Biochemist: The target is an NAD(P)H nitroreductase from Eubacteriales, possibly a single domain of it, and the binder is a helical minibinder of 76 residues.

Target sequence: MNAIIQNMLDRHSCRSFTDQPIEQEKLDDLITAAVWAPSGMNKQTWHFTLITDTEKIQQLAAAIRKADNRPANYNFYAPTAFFIVSGERDNRNSMLDGAAALENVLLAATSLGLGSCWINQVRDTCDAPEVRALLTEFGVPETHIVNAAASLGYAAAPANVHERAENTVSIVK

Starting binder sequence: GPEEELRNLNSNDEKVQDLAEDVEQMNTLDPKEYPEALKGILERIKQAYPSLSPEVRKVVEVALQRFQERLAEAAQ

The predicted pose of the binder on its target:
């Protein structure tokens, strides 16, 4: 099995992070992975927001906690970096483009020895007033919705590993 | 185990599916190696508990009891 496929098998959702910050060289690699993802018609109408200020990450979590009625300690699993993919509200490919870009980031994180976890609540709440205000402060364009986001950092514990569902593949010959 | 039971009870409820992940980690992580991660996991379960249905609460209670037994064994 080649290293790329093995890396795909090794990627699992990380729900416990240490407080060790991610080195700039690794952050640059994550950004590169996102930027080089495919997009519908190669339009690249996305925006990538990488937050490494843990106080700002937790401000966003607190706003989402309120908007999405989450428990008092909702904190994205306390990551040291948070990655947001947004796109133009009216682009029908925006969610597919965002998913492709974020998956590149998750795979790159695994290859760099980092954990990652896909977070849906930013997408689900991005139009709530307090959430939107923070997103604007962080540089997300006002015409964008959030398509995808992830927690990133060094894993504090091994991730759960799940068997894959059977009977999900057809091959037509 | 209790994590599989949670997944089956509410297969389309993201909050219950996330809880099932925490329950699995509670069952599998060595408390001597990962005490801080387990502390965070238990706090998430505790904070979620009041909003859970009675059926989901029963499964979580079994998982917590089994975890207490594992902690007692690890302390020997």
């Amino acid at each position: 099995m080649n290293a790329i496929i093995q890396n795909m098998l090794d990627r699992h959702s990380c729900r416990s992070f240490t407080d060790q910050p991610i080195e700039q060289e690794k952050l640059d690699d994550l950004i590169t992975a996102a930027v080089w993802a495919p997009s519908g018609m190669n339009k690249q109408t996305w925006h990538f927001t990488l937050i490494t200020d843990t106080e700002k990450i937790q401000q966003l979590a607190a706003a989402i906690r309120k908007a999405d009625n989450r428990p008092a300690n909702y904190n994205f699993y306390a990551p040291t970096a948070f990655f947001i993919v947004s796109g133009e509200r009216d682009n029908r490919n925006s969610m597919l483009d965002g998913a492709a870009a974020l998956e590149n980031v998750l795979l790159a994180a695994t290859s760099l020895g980092l954990g990652s976890c896909w977070i849906n609540q930013v997408r689900d709440t991005c139009d709530a007033p307090e959430v939107r205000a923070l997103l604007t402060e962080f540089g997300v364009p006002e015409t964008h919705i959030v398509n995808a986001a992830a927690s990133l950092g060094y894993a504090a514990a091994p991730a759960n590993v799940h068997e894959r569902a059977e009977n999900t593949v057809s091959i037509v010959k | 185990g209790p994590e599989e039971e949670l997944r089956n009870l509410n297969s389309n409820d993201e909050k219950v599916q996330d809880l099932a992940e925490d329950v699995e980690q509670m069952n599998t992580l060595d408390p001597k190696e990962y005490p801080e991660a387990l502390k965070g996991i238990l706090e998430r379960i505790k904070q979620a508990y009041p909003s859970l249905s009675p059926e989901v609460r029963k499964v979580v209670e079994v998982a917590l009891q089994r975890f207490q037994e594992r902690l007692a064994e690890a302390a020997q």

What is the site like?

Structural biologist: It is mostly loops, with the target's Arg15, Arg70, Pro71, Asn73, Tyr77 and the stretch from Ala156 to His162, plus Asn120, Gln121 and Asp124 in helices. All structures and binding changes here come from computational prediction, not from observation.

Biochemist: Taking the starting binder as the template, what does Lys15 to Leu in its second helix do?

Structural biologist: It is predicted to diminish binding sharply. The binder's Lys15 lies against the target's Arg70 despite their shared charge. Leucine removes that repulsion, yet no reliable complex emerges, so a long, polar-tipped side chain may matter more here.

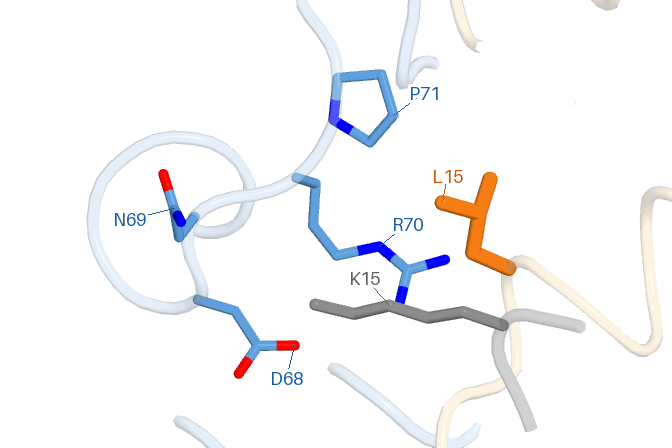
Lys15 to Leu near the target's Asp68 and Arg70, with the old side chain gray, the new one orange and target residues blue. Each close-up shows one of several predicted models, with close polar atoms joined by dashes; some don't hold up in repeat predictions, and the text doesn't count them.

Biochemist: And Glu43 to Asn, in the third helix?

Structural biologist: Predicted binding is about the same, so Glu43 stays. The backbone hydrogen bond with the target's Asn73 fades to a glancing contact, which suggests it contributes little.

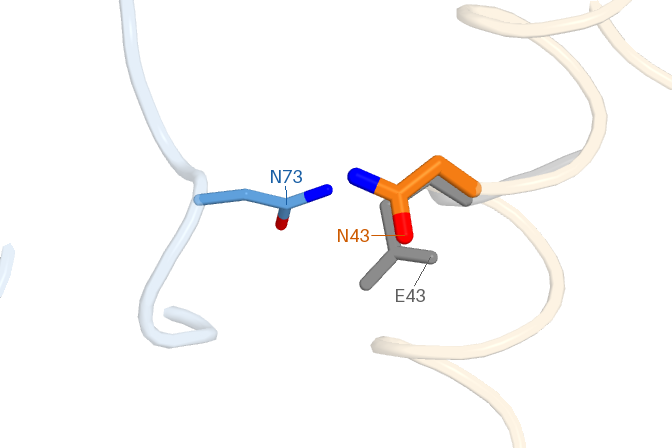
Glu43 to Asn beside the target's Asn73.

Biochemist: What about Glu14 to Ser, Lys15 to Leu, Glu24 to Tyr and Tyr34 to Met together?

Structural biologist: This design is predicted to bind far worse, with no trustworthy placement. In the template, Glu14 hydrogen-bonds to the target's Asn120 and Gln121, Glu24 rests on Asn160, and Tyr34 covers Ala157 and Pro158. Leu15 is damaging alone, so we learn little about the other substitutions.

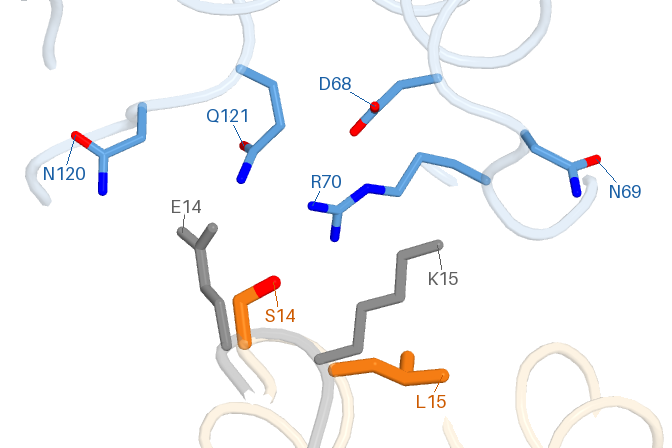
Glu14 to Ser and Lys15 to Leu, overlaid on the template's pose near the target's Arg70, Asn120 and Gln121.

Biochemist: Suppose we combine Arg7 to Thr, Glu14 to Leu, Asp18 to Leu and Leu29 to Val.

Structural biologist: The predicted effect is strongly negative, and the binding mode becomes uncertain. Arg7 and Asp18 only graze the target, while Leu29 sits on its Ala157 and Pro158. Leucine cannot make Glu14's hydrogen bonds and valine has less reach than Leu29, but neither can be singled out.

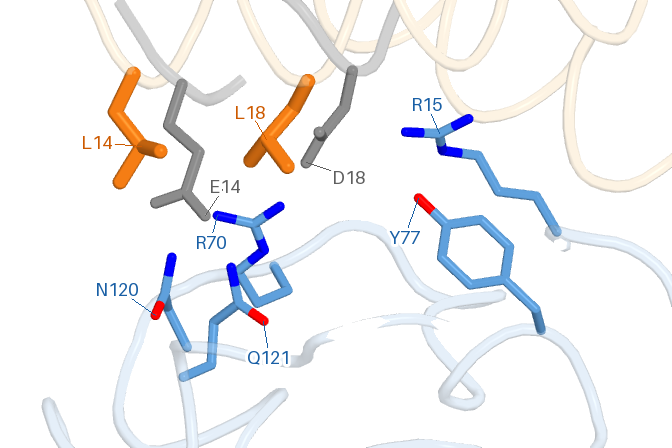
Glu14 to Leu and Asp18 to Leu near the target's Arg15, Arg70, Tyr77, Asn120 and Gln121.

Biochemist: How does Gln47 to Glu fare, in the third helix?

Structural biologist: It is expected to hurt badly. Gln47 leans on the target's Asn73, and glutamate gives no dependable pose. The two are nearly the same shape, so the likely problem is a negative charge pressed against this loop.

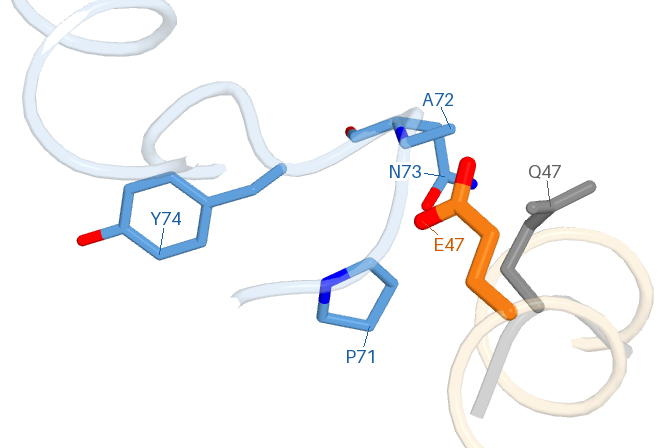
Gln47 to Glu, overlaid on the template's pose beside the target's Pro71, Asn73 and Tyr74.

Biochemist: And Gln47 to Gly?

Structural biologist: That is predicted to boost binding, and it becomes the template. Glycine merely brushes the target's Pro71 and Asn73, so added contact is not the explanation. Perhaps this loop prefers free space to a bulky side chain, especially a charged one.

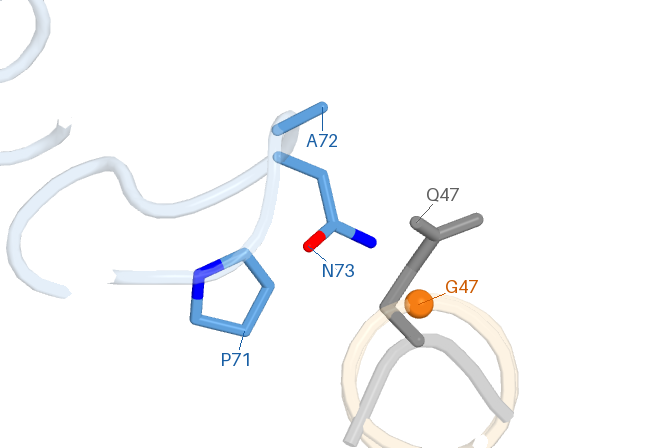
Gln47 to Gly facing the target's Pro71, Ala72 and Asn73.

Biochemist: What does Asn8 to Lys do, in the first helix?

Structural biologist: Predicted binding hardly moves. Neither residue keeps a contact with the target, and the template retains Asn8.

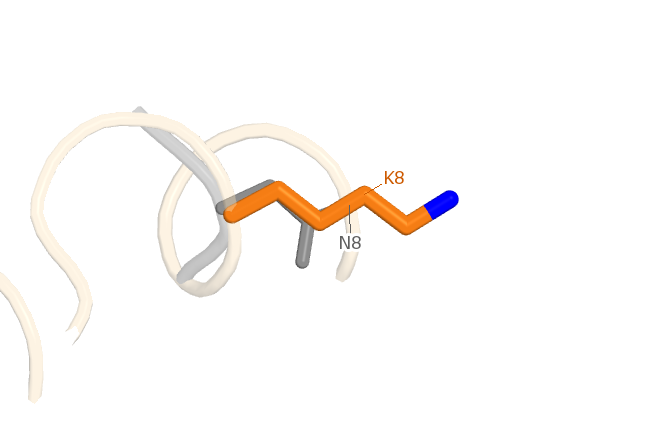
Asn8 to Lys, with no target residue near enough to show.

Biochemist: Take Arg7 to His, Asp22 to Val, Tyr34 to Arg and Ala48 to Met.

Structural biologist: Together they are predicted to weaken binding greatly, leaving no credible complex. Arg7, Asp22 and Ala48 skim the target's His162, Tyr77 and Pro71, respectively. Arginine brings charge to the nonpolar Ala157 and Pro158, and methionine might crowd Pro71, though either explanation is conjecture.

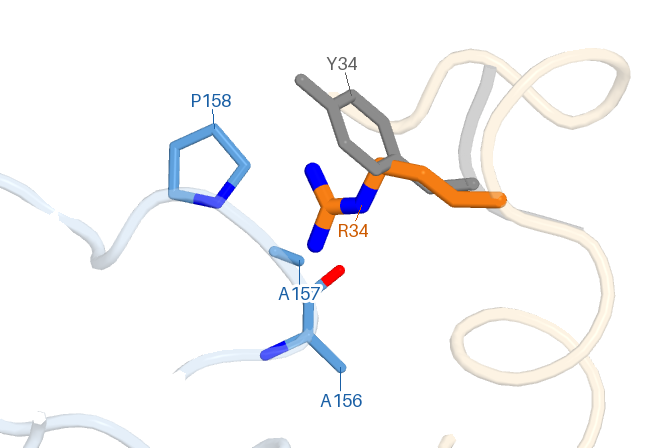
Tyr34 to Arg, overlaid on the template's pose at the target's Ala156, Ala157 and Pro158.

Biochemist: What happens with Glu14 to Gln, Glu24 to Ser, Glu43 to Thr and Arg44 to Leu?

Structural biologist: The design is predicted to bind much worse and cannot be placed with confidence. The template's Arg44 hydrogen-bonds to the backbone of the target's Arg15 and lies on Tyr77. Leucine cannot supply that bond, but the contacts with Asn120, Asn160 and Asn73 are also at stake.

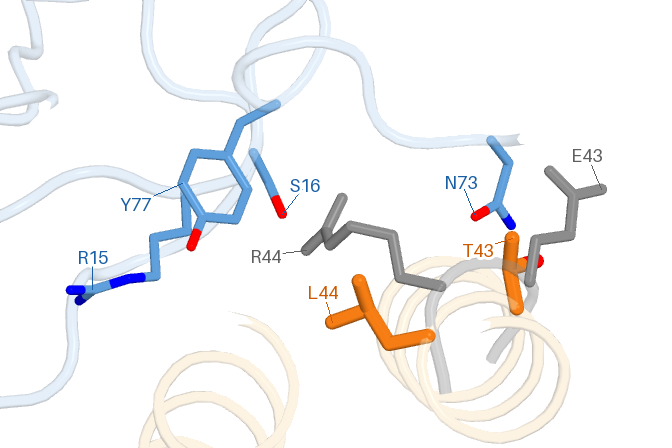
Arg44 to Leu and Glu43 to Thr, overlaid on the template's pose near the target's Arg15, Asn73 and Tyr77.

Biochemist: And Glu14 to Asp, Glu21 to Asp, Leu29 to Tyr and Tyr34 to Phe?

Structural biologist: These are expected to hurt considerably. Asp21 keeps Glu21's salt bridge to the target's Arg15 but loses its hydrogen bonds to Asn160 and His162, while the binder's Gln25 lets go of Pro158 and Asn160. Asp14 trades Asn120 for Gln121 and Arg70, and sits near the negative Asp68 as well as Asp124. Both aromatic rings pack against Ala157 and Pro158, so I suspect the shortened acids, though neither is changed alone.

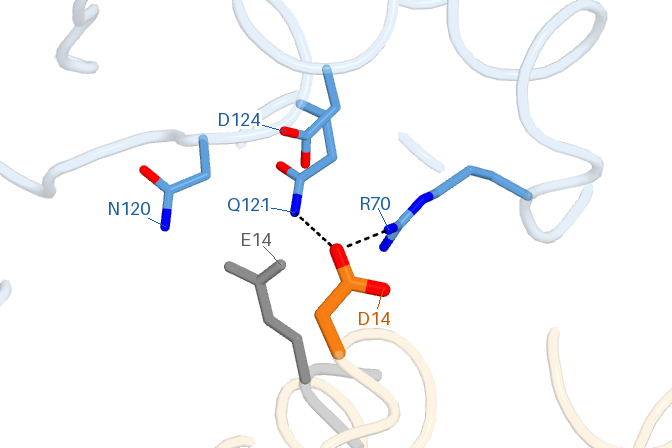
Glu14 to Asp among the target's Arg70, Asn120, Gln121 and Asp124.

Biochemist: How about Asn10 to Asp and Asn12 to Lys in a loop, with Asn27 to Leu and Leu42 to Ala in helices?

Structural biologist: The set is predicted to strengthen binding, and all four join Gly47 in the template. None holds a contact with the target, before or after. Elsewhere, the binder's Asp18 gains a salt bridge to the target's Arg15, and Ala48 settles onto Pro71. A subtle adjustment of the binder's fold could be responsible, but no single substitution can take the credit.

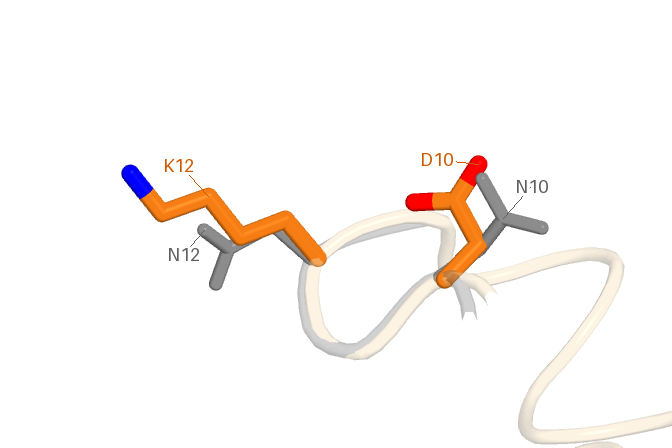
Asn10 to Asp and Asn12 to Lys, with no target residue near enough to show.

Biochemist: What about Arg57 to Gln, in the fourth helix?

Structural biologist: The predicted effect is neutral. Both side chains stay off the interface, and Arg57 remains.

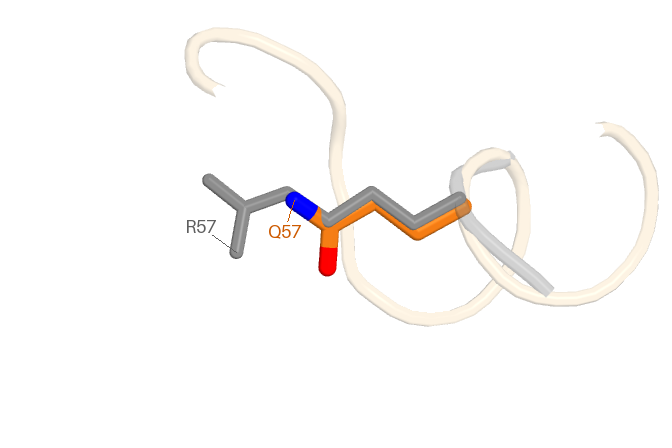
Arg57 to Gln, with no target residue near enough to show.

Biochemist: And Glu14 to Trp on its own?

Structural biologist: It is predicted to diminish binding. The ring packs against the target's Arg70 and Gln121 and removes the like charge near Asp124, but the hydrogen bond to Asn120 disappears. Apparently, added bulk does not make up for that polar link.

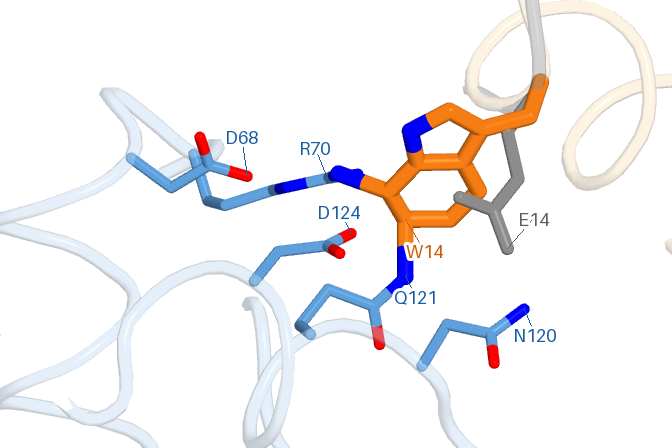
Glu14 to Trp near the target's Arg70, Asn120, Gln121 and Asp124.

Biochemist: What does Glu3 to Asp do, in the first helix?

Structural biologist: Predicted binding is essentially unchanged, so Glu3 stays. Neither acid engages the target. The binder's Ala48 slips off Pro71, hinting that this contact is dispensable.

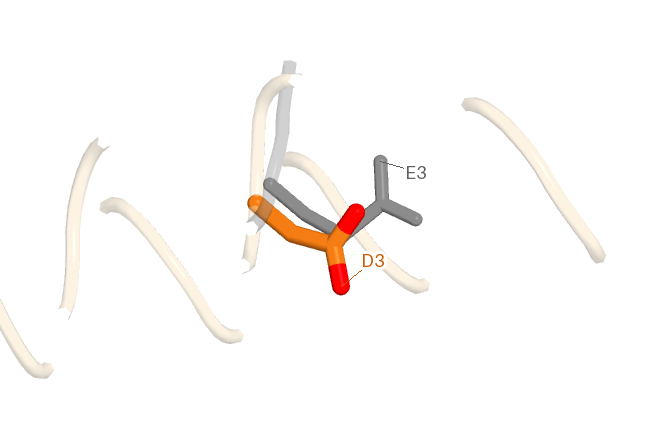
Glu3 to Asp, with no target residue near enough to show.

Biochemist: And Asp18 to Met, Glu43 to His, Arg44 to Asn and Ala48 to Ser?

Structural biologist: They are predicted to weaken binding severely. Met18 gives up the salt bridge to the target's Arg15. Asn44 loses both Arg15's backbone and Tyr77, making a backbone hydrogen bond with Asn73 instead. His43 only grazes Asn73, Ser48 stays on Pro71, and the binder's Glu14 shifts from Asn120 to Arg70 and Gln121. The loosened hold on Arg15 is a plausible cause, though not an isolated one.

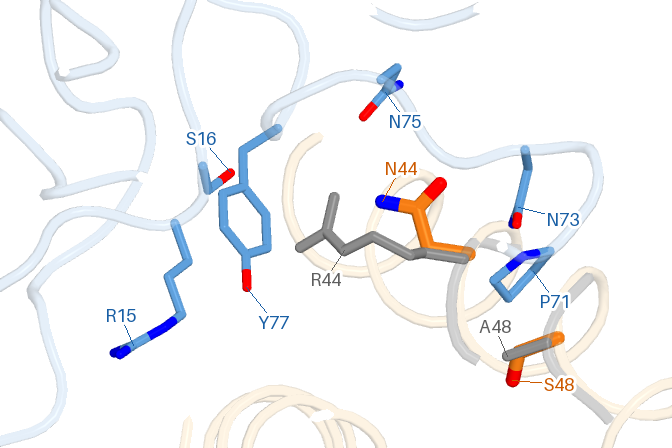
Arg44 to Asn and Ala48 to Ser near the target's Arg15, Pro71, Asn73 and Tyr77.

Biochemist: Which design comes out best overall?

Structural biologist: The template carrying Asp10, Lys12, Leu27, Ala42 and Gly47. It is predicted to bind better than the start, with a confidently modelled interface.

Final binder sequence: GPEEELRNLDSKDEKVQDLAEDVEQMLTLDPKEYPEALKGIAERIKGAYPSLSPEVRKVVEVALQRFQERLAEAAQ

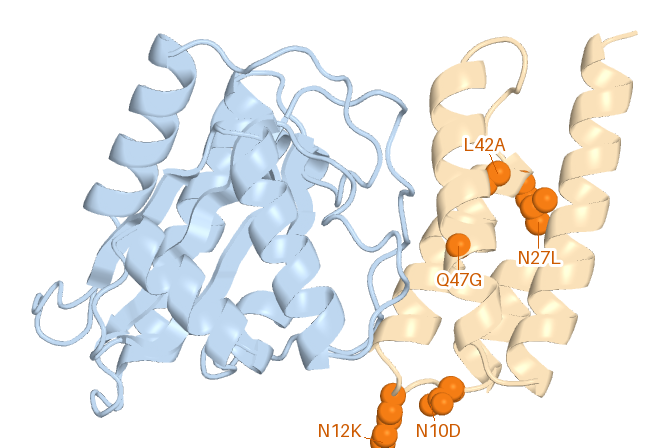
The final complex, with the target pale blue, the binder pale orange and side chains that differ from the start as orange spheres.

Biochemist: So what does this target want from a binder?

Structural biologist: The predictions favor surrounding the target's Arg15 with the acids Asp18 and Glu21 and a long hydrogen-bond donor, Arg44, which also lies on Tyr77. Glu21, Glu24 and Gln25 provide long polar side chains around Asn160, while Leu29 and Tyr34 give Ala157 and Pro158 a nonpolar cover. Support for these comes from contacts and grouped substitutions.

Single substitutions speak more directly. They favor Glu14 for reaching the target's Asn120, glycine at binder position 47, and Lys15, which in the final model lies on Arg70 and hydrogen-bonds to Asp68's backbone. They argue against tryptophan at 14, leucine at 15 and glutamate at 47, and, more tentatively, the grouped designs argue against shortening the side chains at 21 and 44.